# Designing a nanobody against a bacterial glyoxalase superfamily protein

The target is a bacterial protein of the glyoxalase/bleomycin resistance protein/dioxygenase superfamily.

Target sequence: MTDTPLFNRLDHIAIVVRDTDHALAFYRDQLGLPVVLSEEIPSGNVRLTHLDMGNVHLQLVQPLTDDHPLNAHLAQHGEGLHHLCFQTNDVAESLAELPTRGMRAKSETPHDAPRGRKAGFIDPETTRGVVWEMTGPM

Starting nanobody (VHH), numbered sequentially: EVQLVESGGGLVQAGGSLRLSCAASGSSFSILAMGWYRQAPGKQRVVVASIEINGITYYSNSVKGRFTISRDNAKNTVYLQMNSLKPEDTAVYYCWLVTESGRRYWGQGTQVTVSS

Structure prediction before any mutation:
């Protein structure tokens, strides 16, 4: 048993959007949230845009291809909340730790995140239906 | 600890220009982004512009084409060039900085007043 909480610090709350620039009229201009990064992630075919909320980032996720899996989410649910992401120092290590805590990774291999970071999803079947991601420098 | 000092505010006639500066100083920190908010009396604070450490810029729709944010690589300083100023630009302008670790810092603000 580890004494350290796996879900320690929230990095972002992700929102799936159809078009980032259109969504920014609401999130940046009406809600008053400044953009602190925006990056296309070629390996994931998404544009990720972070807005600062003071204690957490709001992340806009735009799929960039017509065959992107997030288009199914958009078709079924529309734009809106998709996942929560916590910070970790080592994504691969944290994914490997999940079984000792009664969870499993959605994929064994981390994927690319902004600023050269890594990320990985936890299988929501093992987290009571909530989609959790983790992110970190490696 | 990070300290932010704004300067360059003042009174200007509509159609005029001002250049705001904000210098960051203090303990070692890794900048993610810097930017400007503004707040008119009795109003909510609104986003004006931001700039990432790598130079990418963002603007609110109300200032696009009139304001330019820039950064001096050597001085940890951000600038806001404000052209074609309008009375509705009258506000206190606050510099802010967000670190890679997620900490946010604010300046004390500089008054900009645009008269007709």
């Amino acid at each position: 048993m580890t004494d350290t909480p796996l879900f320690n610090r929230l990095d972002h709350i992700a929102i799936v959007v159809r078009d980032t620039d259109h969504a920014l009229a609401f999130y940046r201009d009406q809600l008053g949230l400044p953009v602190v990064l925006s990056e296309e992630i070629p390996s994931g075919n998404v544009r990720l845009t972070h807005l600062d909320m003071g204690n957490v980032h709001l992340q806009l996720v735009q799929p960039l291809t017509d065959d992107h899996p997030l288009n199914a989410h958009l078709a079924q649910h529309g734009e809106g909340l998709h996942h929560l992401c916590f910070q970790t120092n080592d994504v691969a290590e944290s994914l490997a730790e999940l079984p000792t805590r009664g969870m499993r990774a959605k994929s064994e291999t981390p994927h690319d995140a902004p600023r050269g970071r890594k990320a990985g999803f936890i299988d929501p079947e093992t987290t009571r239906g909530v989609v959790w991601e983790m992110t970190g420098p490696m | 600890e990070v300290q932010l000092v704004e300067s360059g505010g003042g009174l200007v006639q509509a159609g005029g220009s001002l250049r705001l500066s904000c210098a960051a100083s203090g303990s070692s920190f890794s900048i993610l982004a810097m930017g400007w908010y503004r707040q008119a009396p009795g109003k909510q604070r609104v986003v004006v512009a931001s700039i990432e450490i790598n130079g990418i810029t963002y603007y609110s729709n109300s200032v696009k084409g009139r304001f330019t944010i820039s950064r001096d690589n050597a001085k940890n300083t951000v600038y806001l060039q404000m052209n074609s100023l309008k009375p509705e630009d009258t506000a206190v302008y606050y510099c802010w900085l967000v670190t890679e670790s997620g900490r946010r810092y604010w300046g004390q603000g500089t008054q900009v007043t645009v008269s007709s």

Every structure and outcome here is a computed prediction, and none comes from measurement.

## CDR2 and CDR3 at the target's strands

Round 1 makes two CDR2 substitutions, E52A and Y59F, and the pair is predicted to diminish binding. In the starting design, binder Glu52 lies against target Val36 and Leu37 and hydrogen-bonds to the backbone of Ser38. Binder Tyr59 bonds to target Arg28 through its own backbone, which phenylalanine could also do. Shortening Glu52 is thus a plausible cause, but the variant cannot be placed reliably and the two effects are not separated. The start remains the working design.

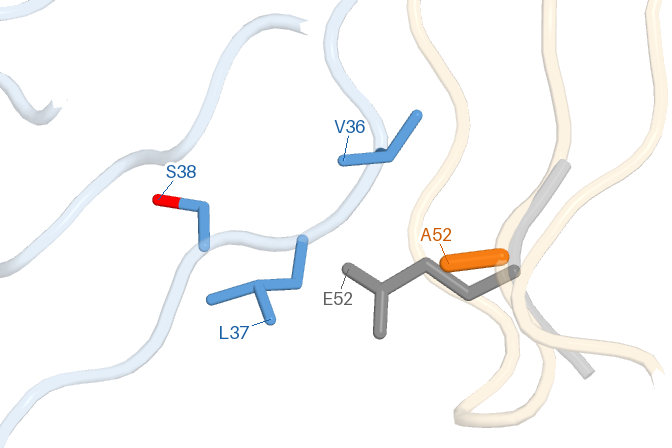
E52A laid onto the earlier pose, with the old side chain gray, the new one orange and target Val36, Leu37 and Ser38 blue. Throughout, dashed lines are the polar contacts of just the one model drawn; the description keeps to bonds found in a majority of the models.

Round 2 combines V98T and G102R in CDR3 and scores far above the start. Binder Gly102 only grazes target Arg9 and Gly54, whereas arginine forms a salt bridge with Asp11 and both rests against and hydrogen-bonds to His57. These gains probably outweigh its closeness to the like charge of target Arg117. Binder residue 98 meanwhile shifts its contact from target Asp52 to Val36 and may also contribute. Both substitutions enter the working design.

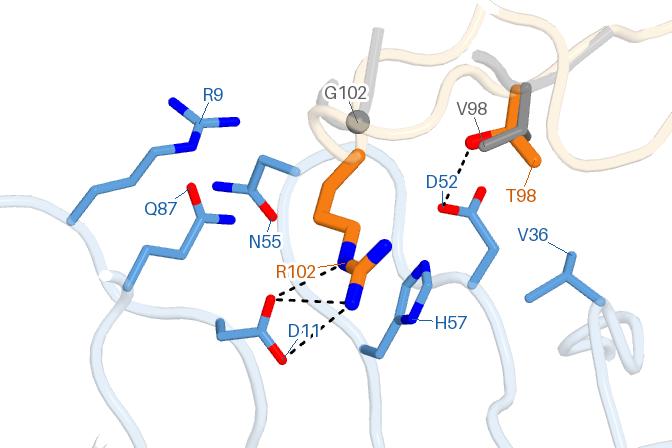
G102R and V98T, with target Asp11, Val36, Asp52 and His57.

In round 3, the CDR2 substitutions S50V and E52D are predicted to be tolerated, with no gain. Binder Ser50 and Glu52 hydrogen-bond to the target backbone at Val35 and Ser38, while the nonpolar valine and shorter aspartate hardly reach it. Binder Tyr37 and Val47 also lose some contacts. New packing of binder Ile53 against target Arg115 may partly compensate. Neither substitution is kept.

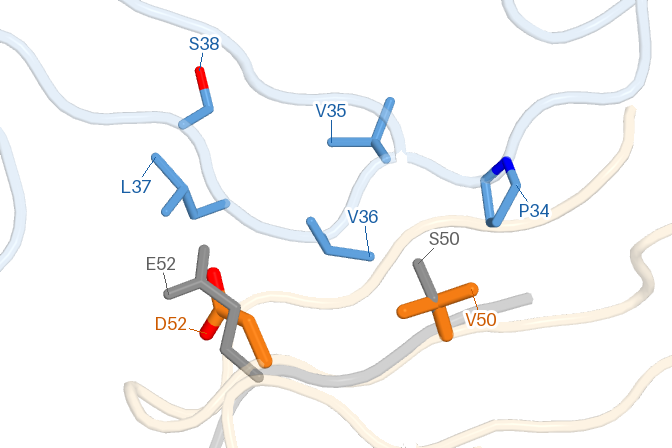
E52D and S50V beside the target stretch from Pro34 to Ser38.

## Around target Arg115 and Asp52

Round 4 tests E100M alone, and this CDR3 variant is expected to be a weaker binder. Binder Glu100 forms a salt bridge with target Arg115, while the uncharged methionine lies against target Arg117. Binder Glu52 picks up a bridge to Arg115, apparently without making up the difference. An acid seems to suit this basic patch better than a hydrophobic chain, and Glu100 stays.

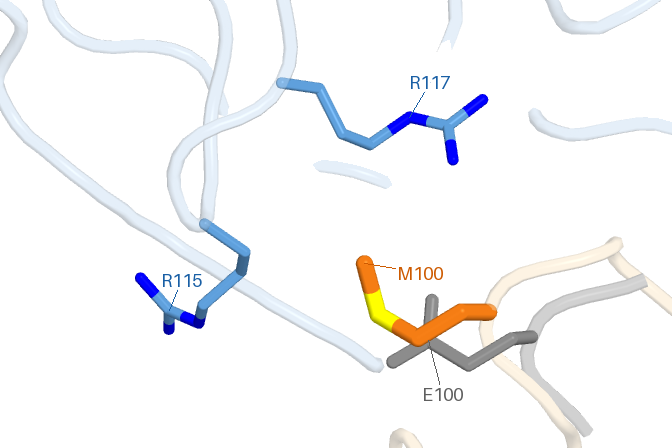
E100M with target Arg115 and Arg117.

Round 5 pairs S50N in CDR2 with R104F in CDR3 and scores far below the working design. Binder Arg104 lies along target Asp52 and Gly54 and pairs its charge with the aspartate, which phenylalanine cannot do. Asparagine also adds bulk where binder Ser50 bonds to the backbone of target Val35. No reliable complex emerges, so either substitution could be responsible, and both are dropped.

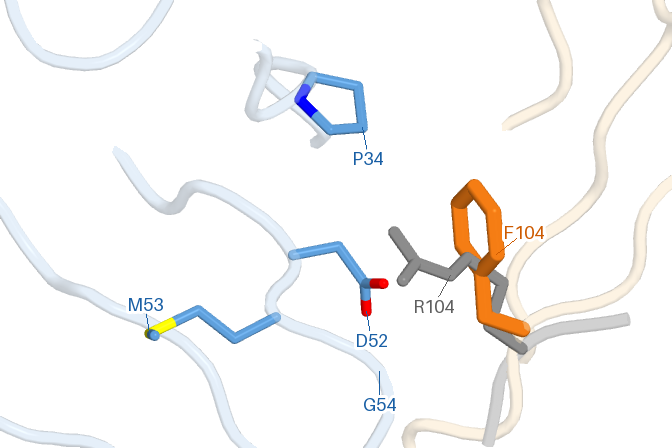
R104F with target Pro34, Asp52, Met53 and Gly54.

Round 6 introduces L32D in CDR1, leaving predicted binding about unchanged. Binder Leu32 rests on target Val36. The aspartate instead engages target Arg115 through a salt bridge and a backbone hydrogen bond. Among other shifts, binder Glu52 gains a bridge to that arginine while binder Glu100 loses its own. The acids appear to trade one partner among themselves for no net benefit, and the working design keeps Leu32.

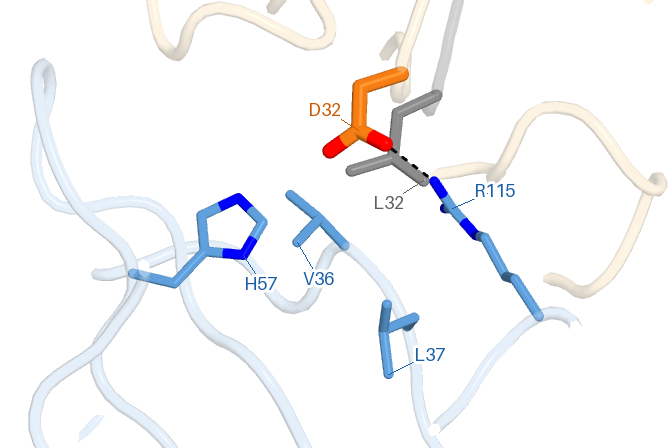
L32D with target Val36, Leu37, His57 and Arg115.

In round 7, S50N with R104Q is predicted to be severely damaging. Glutamine is polar but neutral, so it cannot reproduce the salt bridge from binder Arg104 to target Asp52. The bond from binder Ser50 to target Val35 is again at risk, and the model finds no dependable arrangement. Because rounds 5 and 7 share S50N, they cannot establish that the lost charge is to blame. The pair is discarded.

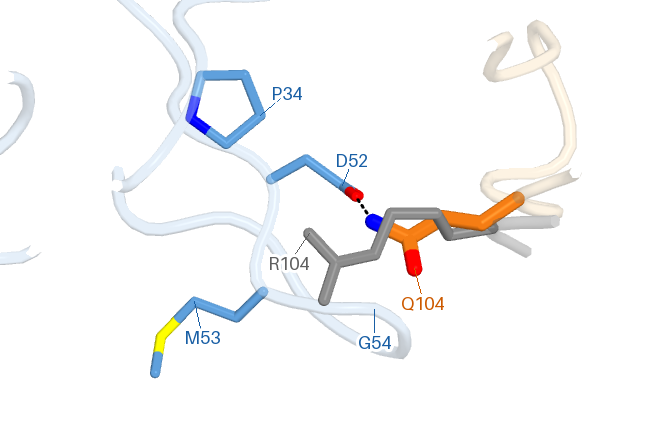
R104Q beside target Pro34, Asp52, Met53 and Gly54.

## The loops over target Val36 and its neighbours

Round 8 brings together A33N in CDR1 and T98F in CDR3, and the variant is expected to be a much weaker binder. The small binder residues Ala33 and Thr98 both sit against target Val36. After substitution the nanobody docks differently: its Asn33 bonds to the backbone of target Pro99, and its Phe98 lies on target Thr100, Arg101 and Gly102. The larger side chains probably do not fit together over Val36, and neither is retained.

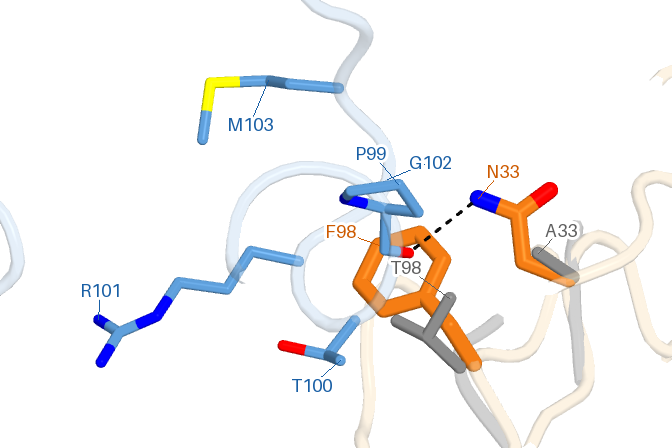
T98F and A33N, with the old binder laid onto the new pose beside target Pro99 to Met103.

Round 9, with I53T in CDR2 and R104P in CDR3, is predicted to diminish binding sharply. Binder Ile53 only brushes target Arg115, so suspicion falls on the proline, which removes the charge facing target Asp52 and constrains the loop backbone. With two substitutions and no trustworthy model of the complex, this remains an inference. The working design is unchanged.

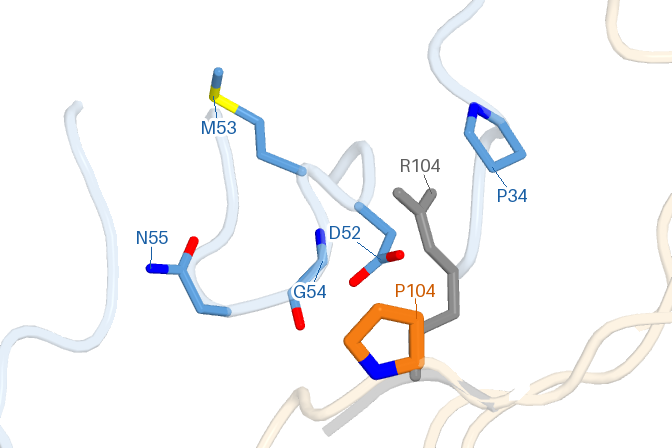
R104P laid onto the earlier pose, with target Pro34 and Asp52 to Asn55.

Round 10 tries I53V in CDR2 with S101L in CDR3 and scores about level with the working design. Valine, like isoleucine, makes only marginal contact with target Arg115. Binder Ser101 has a backbone hydrogen bond to target Arg9, whereas leucine merely skims Arg9 and Gln87. That bond seems to matter little, and the added hydrophobic surface finds little to cover. Neither change is adopted.

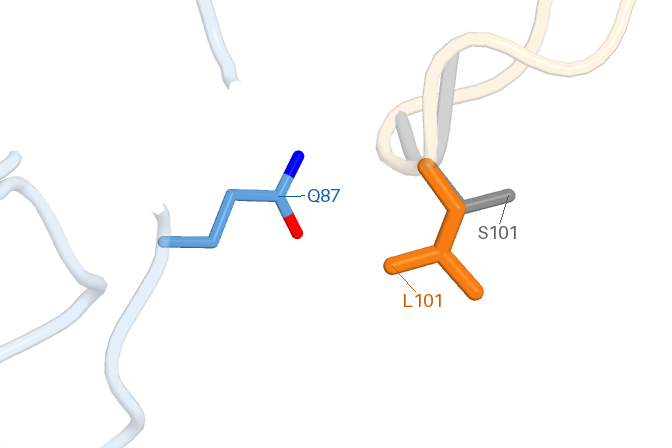
S101L with target Gln87.

Round 11 makes the single CDR2 substitution S50D, which is predicted to be highly damaging. Binder Ser50 hydrogen-bonds to the backbone of target Val35, and the variant has no convincing docked position. Losing that bond is unlikely to be the whole explanation, since valine is tolerated in round 3. More probably, a carboxylate is costly to bury near backbone carbonyls to which it cannot donate a hydrogen bond. Ser50 stays.

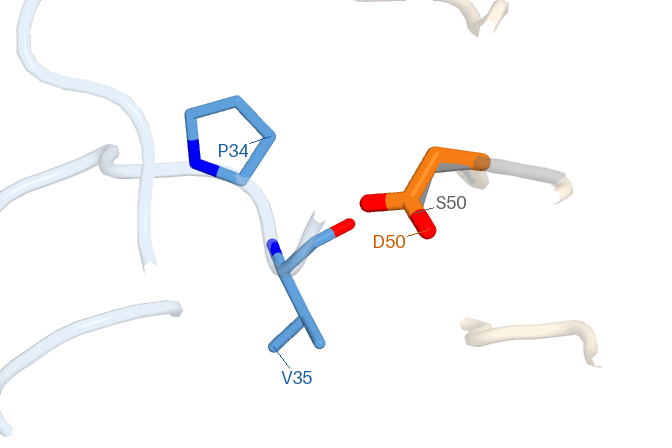
S50D laid onto the earlier pose, next to target Pro34 and Val35.

In round 12, E52T in CDR2 and S101E in CDR3 are predicted to be tolerated, without benefit. Threonine keeps contact with target Val36 but gives up Leu37 and the Ser38 backbone bond, and the new glutamate scarcely meets target Arg9. Binder Tyr37 and Val47 lose some contacts too. The contacts do not explain why these losses cost so little. The pair is not carried forward.

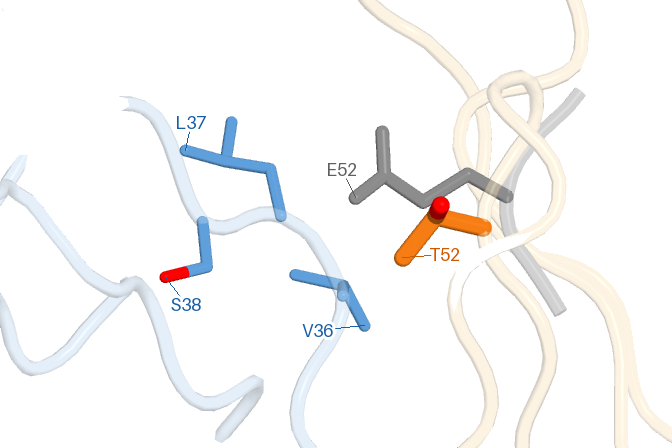
E52T with target Val36, Leu37 and Ser38.

## Around target Asp11 and Ser38

Round 13 combines S28T in CDR1 with R102G in CDR3, and the result scores far below the working design. Binder residue 28 has no lasting contact with the target in either form. Glycine at 102, however, gives up the salt bridge to target Asp11 and the contacts with His57, leaving a faint touch on Gly54. This suggests that the arginine supplies much of the gain in round 2. Both substitutions are rejected.

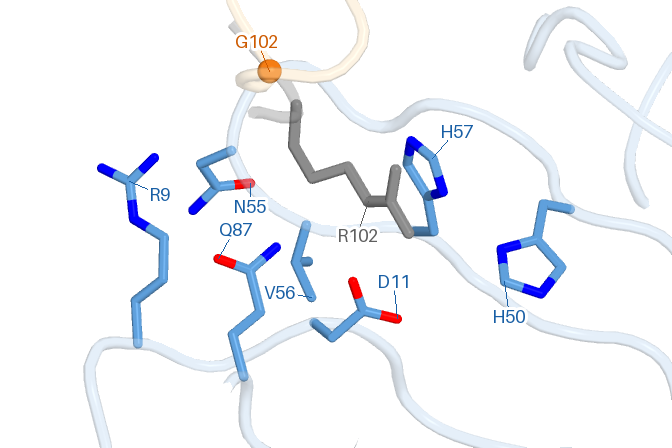
R102G with target Arg9, Asp11, Asn55, Val56 and His57.

Round 14 makes Y58G in CDR2 and R104S in CDR3, giving what is expected to be a far weaker binder. Binder Tyr58 lies against target Val35 and Ser38 and hydrogen-bonds to the Ser38 backbone. Glycine removes that whole side chain, and serine cannot replace the charge of binder Arg104 at target Asp52. The variant cannot be docked with confidence, and either loss might account for this. Neither is kept.

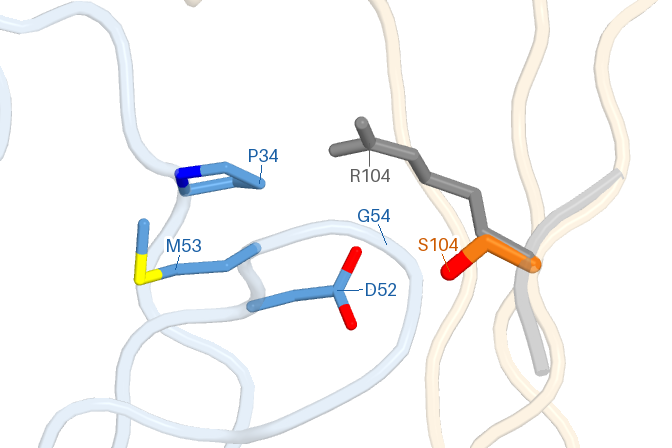
R104S laid onto the earlier pose, with target Pro34, Asp52, Met53 and Gly54.

Round 15 tests I56K in CDR2, which is predicted to boost binding. Binder Ile56 makes no steady contact, but lysine hydrogen-bonds to the backbone of target Ser38. A long, flexible chain ending in a hydrogen-bond donor suits an exposed backbone carbonyl, which probably explains the gain. Lys56 joins the working design.

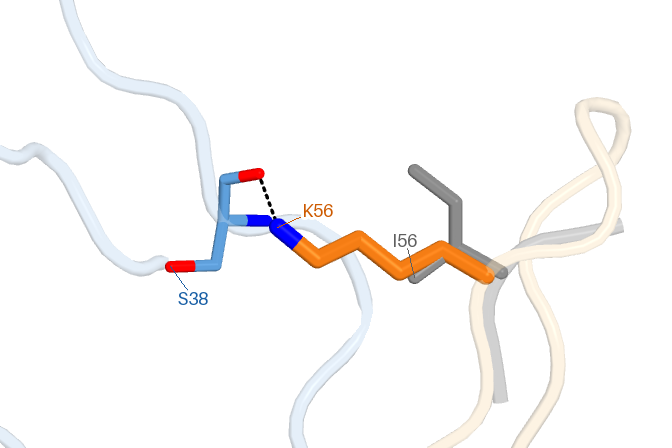
I56K with target Ser38.

In round 16, the adjacent CDR3 substitutions S101D and R102K are predicted to be advantageous. Binder Lys102 preserves the salt bridge to target Asp11 and fits against Asp11, Asn55, Val56 and His57, without the arginine's close approach to target Arg117. Binder residue 101 only grazes target Arg9 before and after. Broader packing and less repulsion are the likely reasons, although a contribution from the new aspartate cannot be excluded. Both are carried forward.

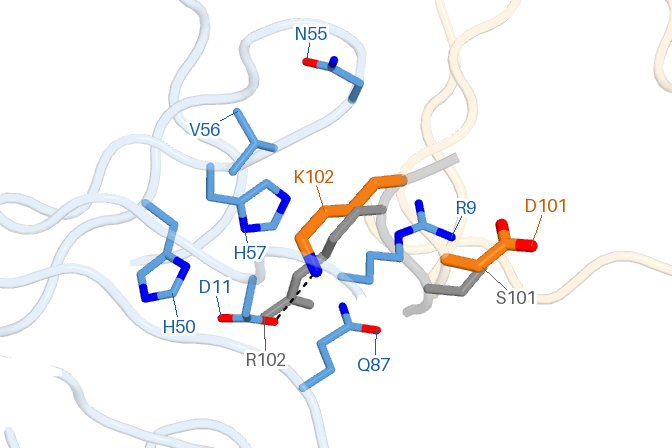
R102K and S101D, with target Arg9, Asp11, Asn55, Val56 and His57.

Round 17 pairs L32V in CDR1 with E52Y in CDR2 and is predicted to diminish binding greatly. Binder Leu32 contacts target Val36 and Arg115, and binder Glu52 runs along target Val36 to Ser38. Both positions accept other residues in earlier rounds, so the bulk of tyrosine or the branching of valine may be the difficulty. No reliable structure is available to decide, and the pair is dropped.

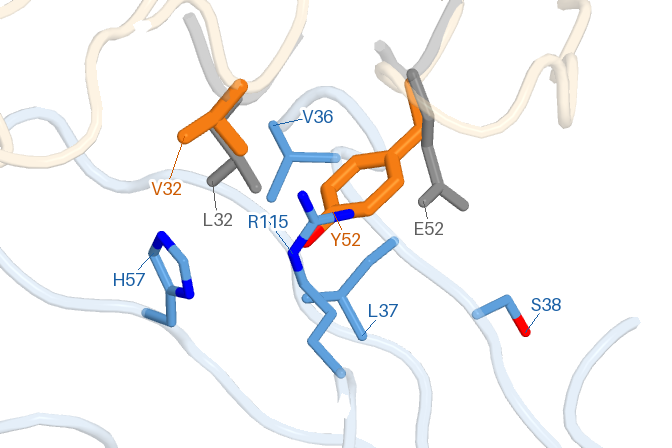
E52Y and L32V laid onto the earlier pose, with target Val36, Leu37, Ser38, His57 and Arg115.

Round 18 makes K102G alone in CDR3 and scores far below the working design. The salt bridge to target Asp11 disappears, along with the packing from Asn55 to His57, and glycine hardly reaches target Arg9 and Gly54. This single substitution isolates the importance of the side chain at binder position 102, though it does not separate charge from packing. Lys102 stays.

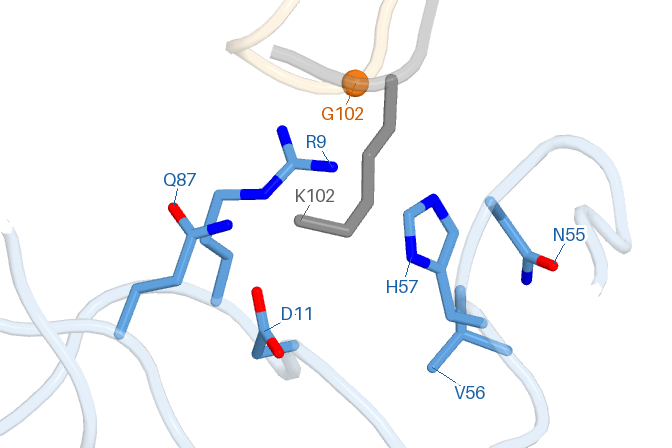
K102G with target Arg9, Asp11, Asn55, Val56 and His57.

## The interface as a whole

The best design is the one from round 16. It carries I56K, V98T, S101D and G102K relative to the start, scores far above it, and has a confidently predicted interface.

Final sequence: EVQLVESGGGLVQAGGSLRLSCAASGSSFSILAMGWYRQAPGKQRVVVASIEINGKTYYSNSVKGRFTISRDNAKNTVYLQMNSLKPEDTAVYYCWLTTEDKRRYWGQGTQVTVSS

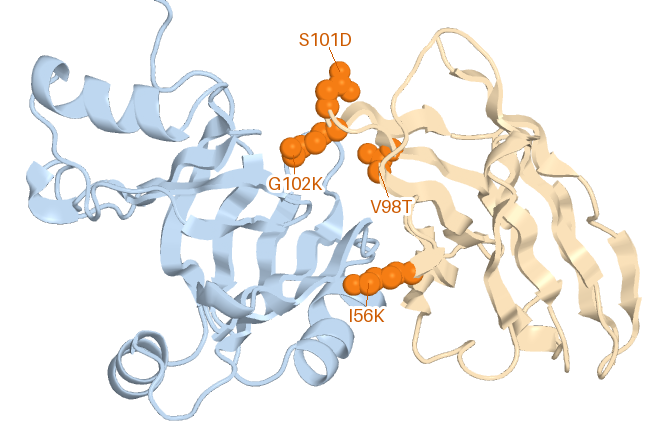
The final complex, with the target pale blue, the binder pale orange and the side chains that differ from the start as orange spheres.

The predictions most clearly favor a long, positive side chain at binder position 102, reaching target Asp11 and His57. They also favor an acid at binder position 100 facing target Arg115, and a lysine at binder position 56 reaching the backbone of target Ser38. Binder Arg104 appears worth keeping opposite target Asp52: every variant lacking it fares much worse, although each carries a second substitution.

Over target Pro34 to Ser38, the favored design uses small residues at binder positions 33, 50 and 98, with packing from binder Leu32, Glu52, Tyr58 and Trp96. The framework contributes through Tyr37 and Val47 around target Pro34, and through Asn61 at target Arg28 and Asp29. These framework residues and Trp96 are never varied, so their role rests on modelled contacts alone. Binder positions 53 and 101 appear more permissive.

The predictions argue against glycine at binder position 102, aspartate at 50 and methionine at 100. Less directly, the paired substitutions caution against enlarging 33 and 98 together, placing asparagine at 50, putting alanine or tyrosine at 52, and stripping the side chain from 58.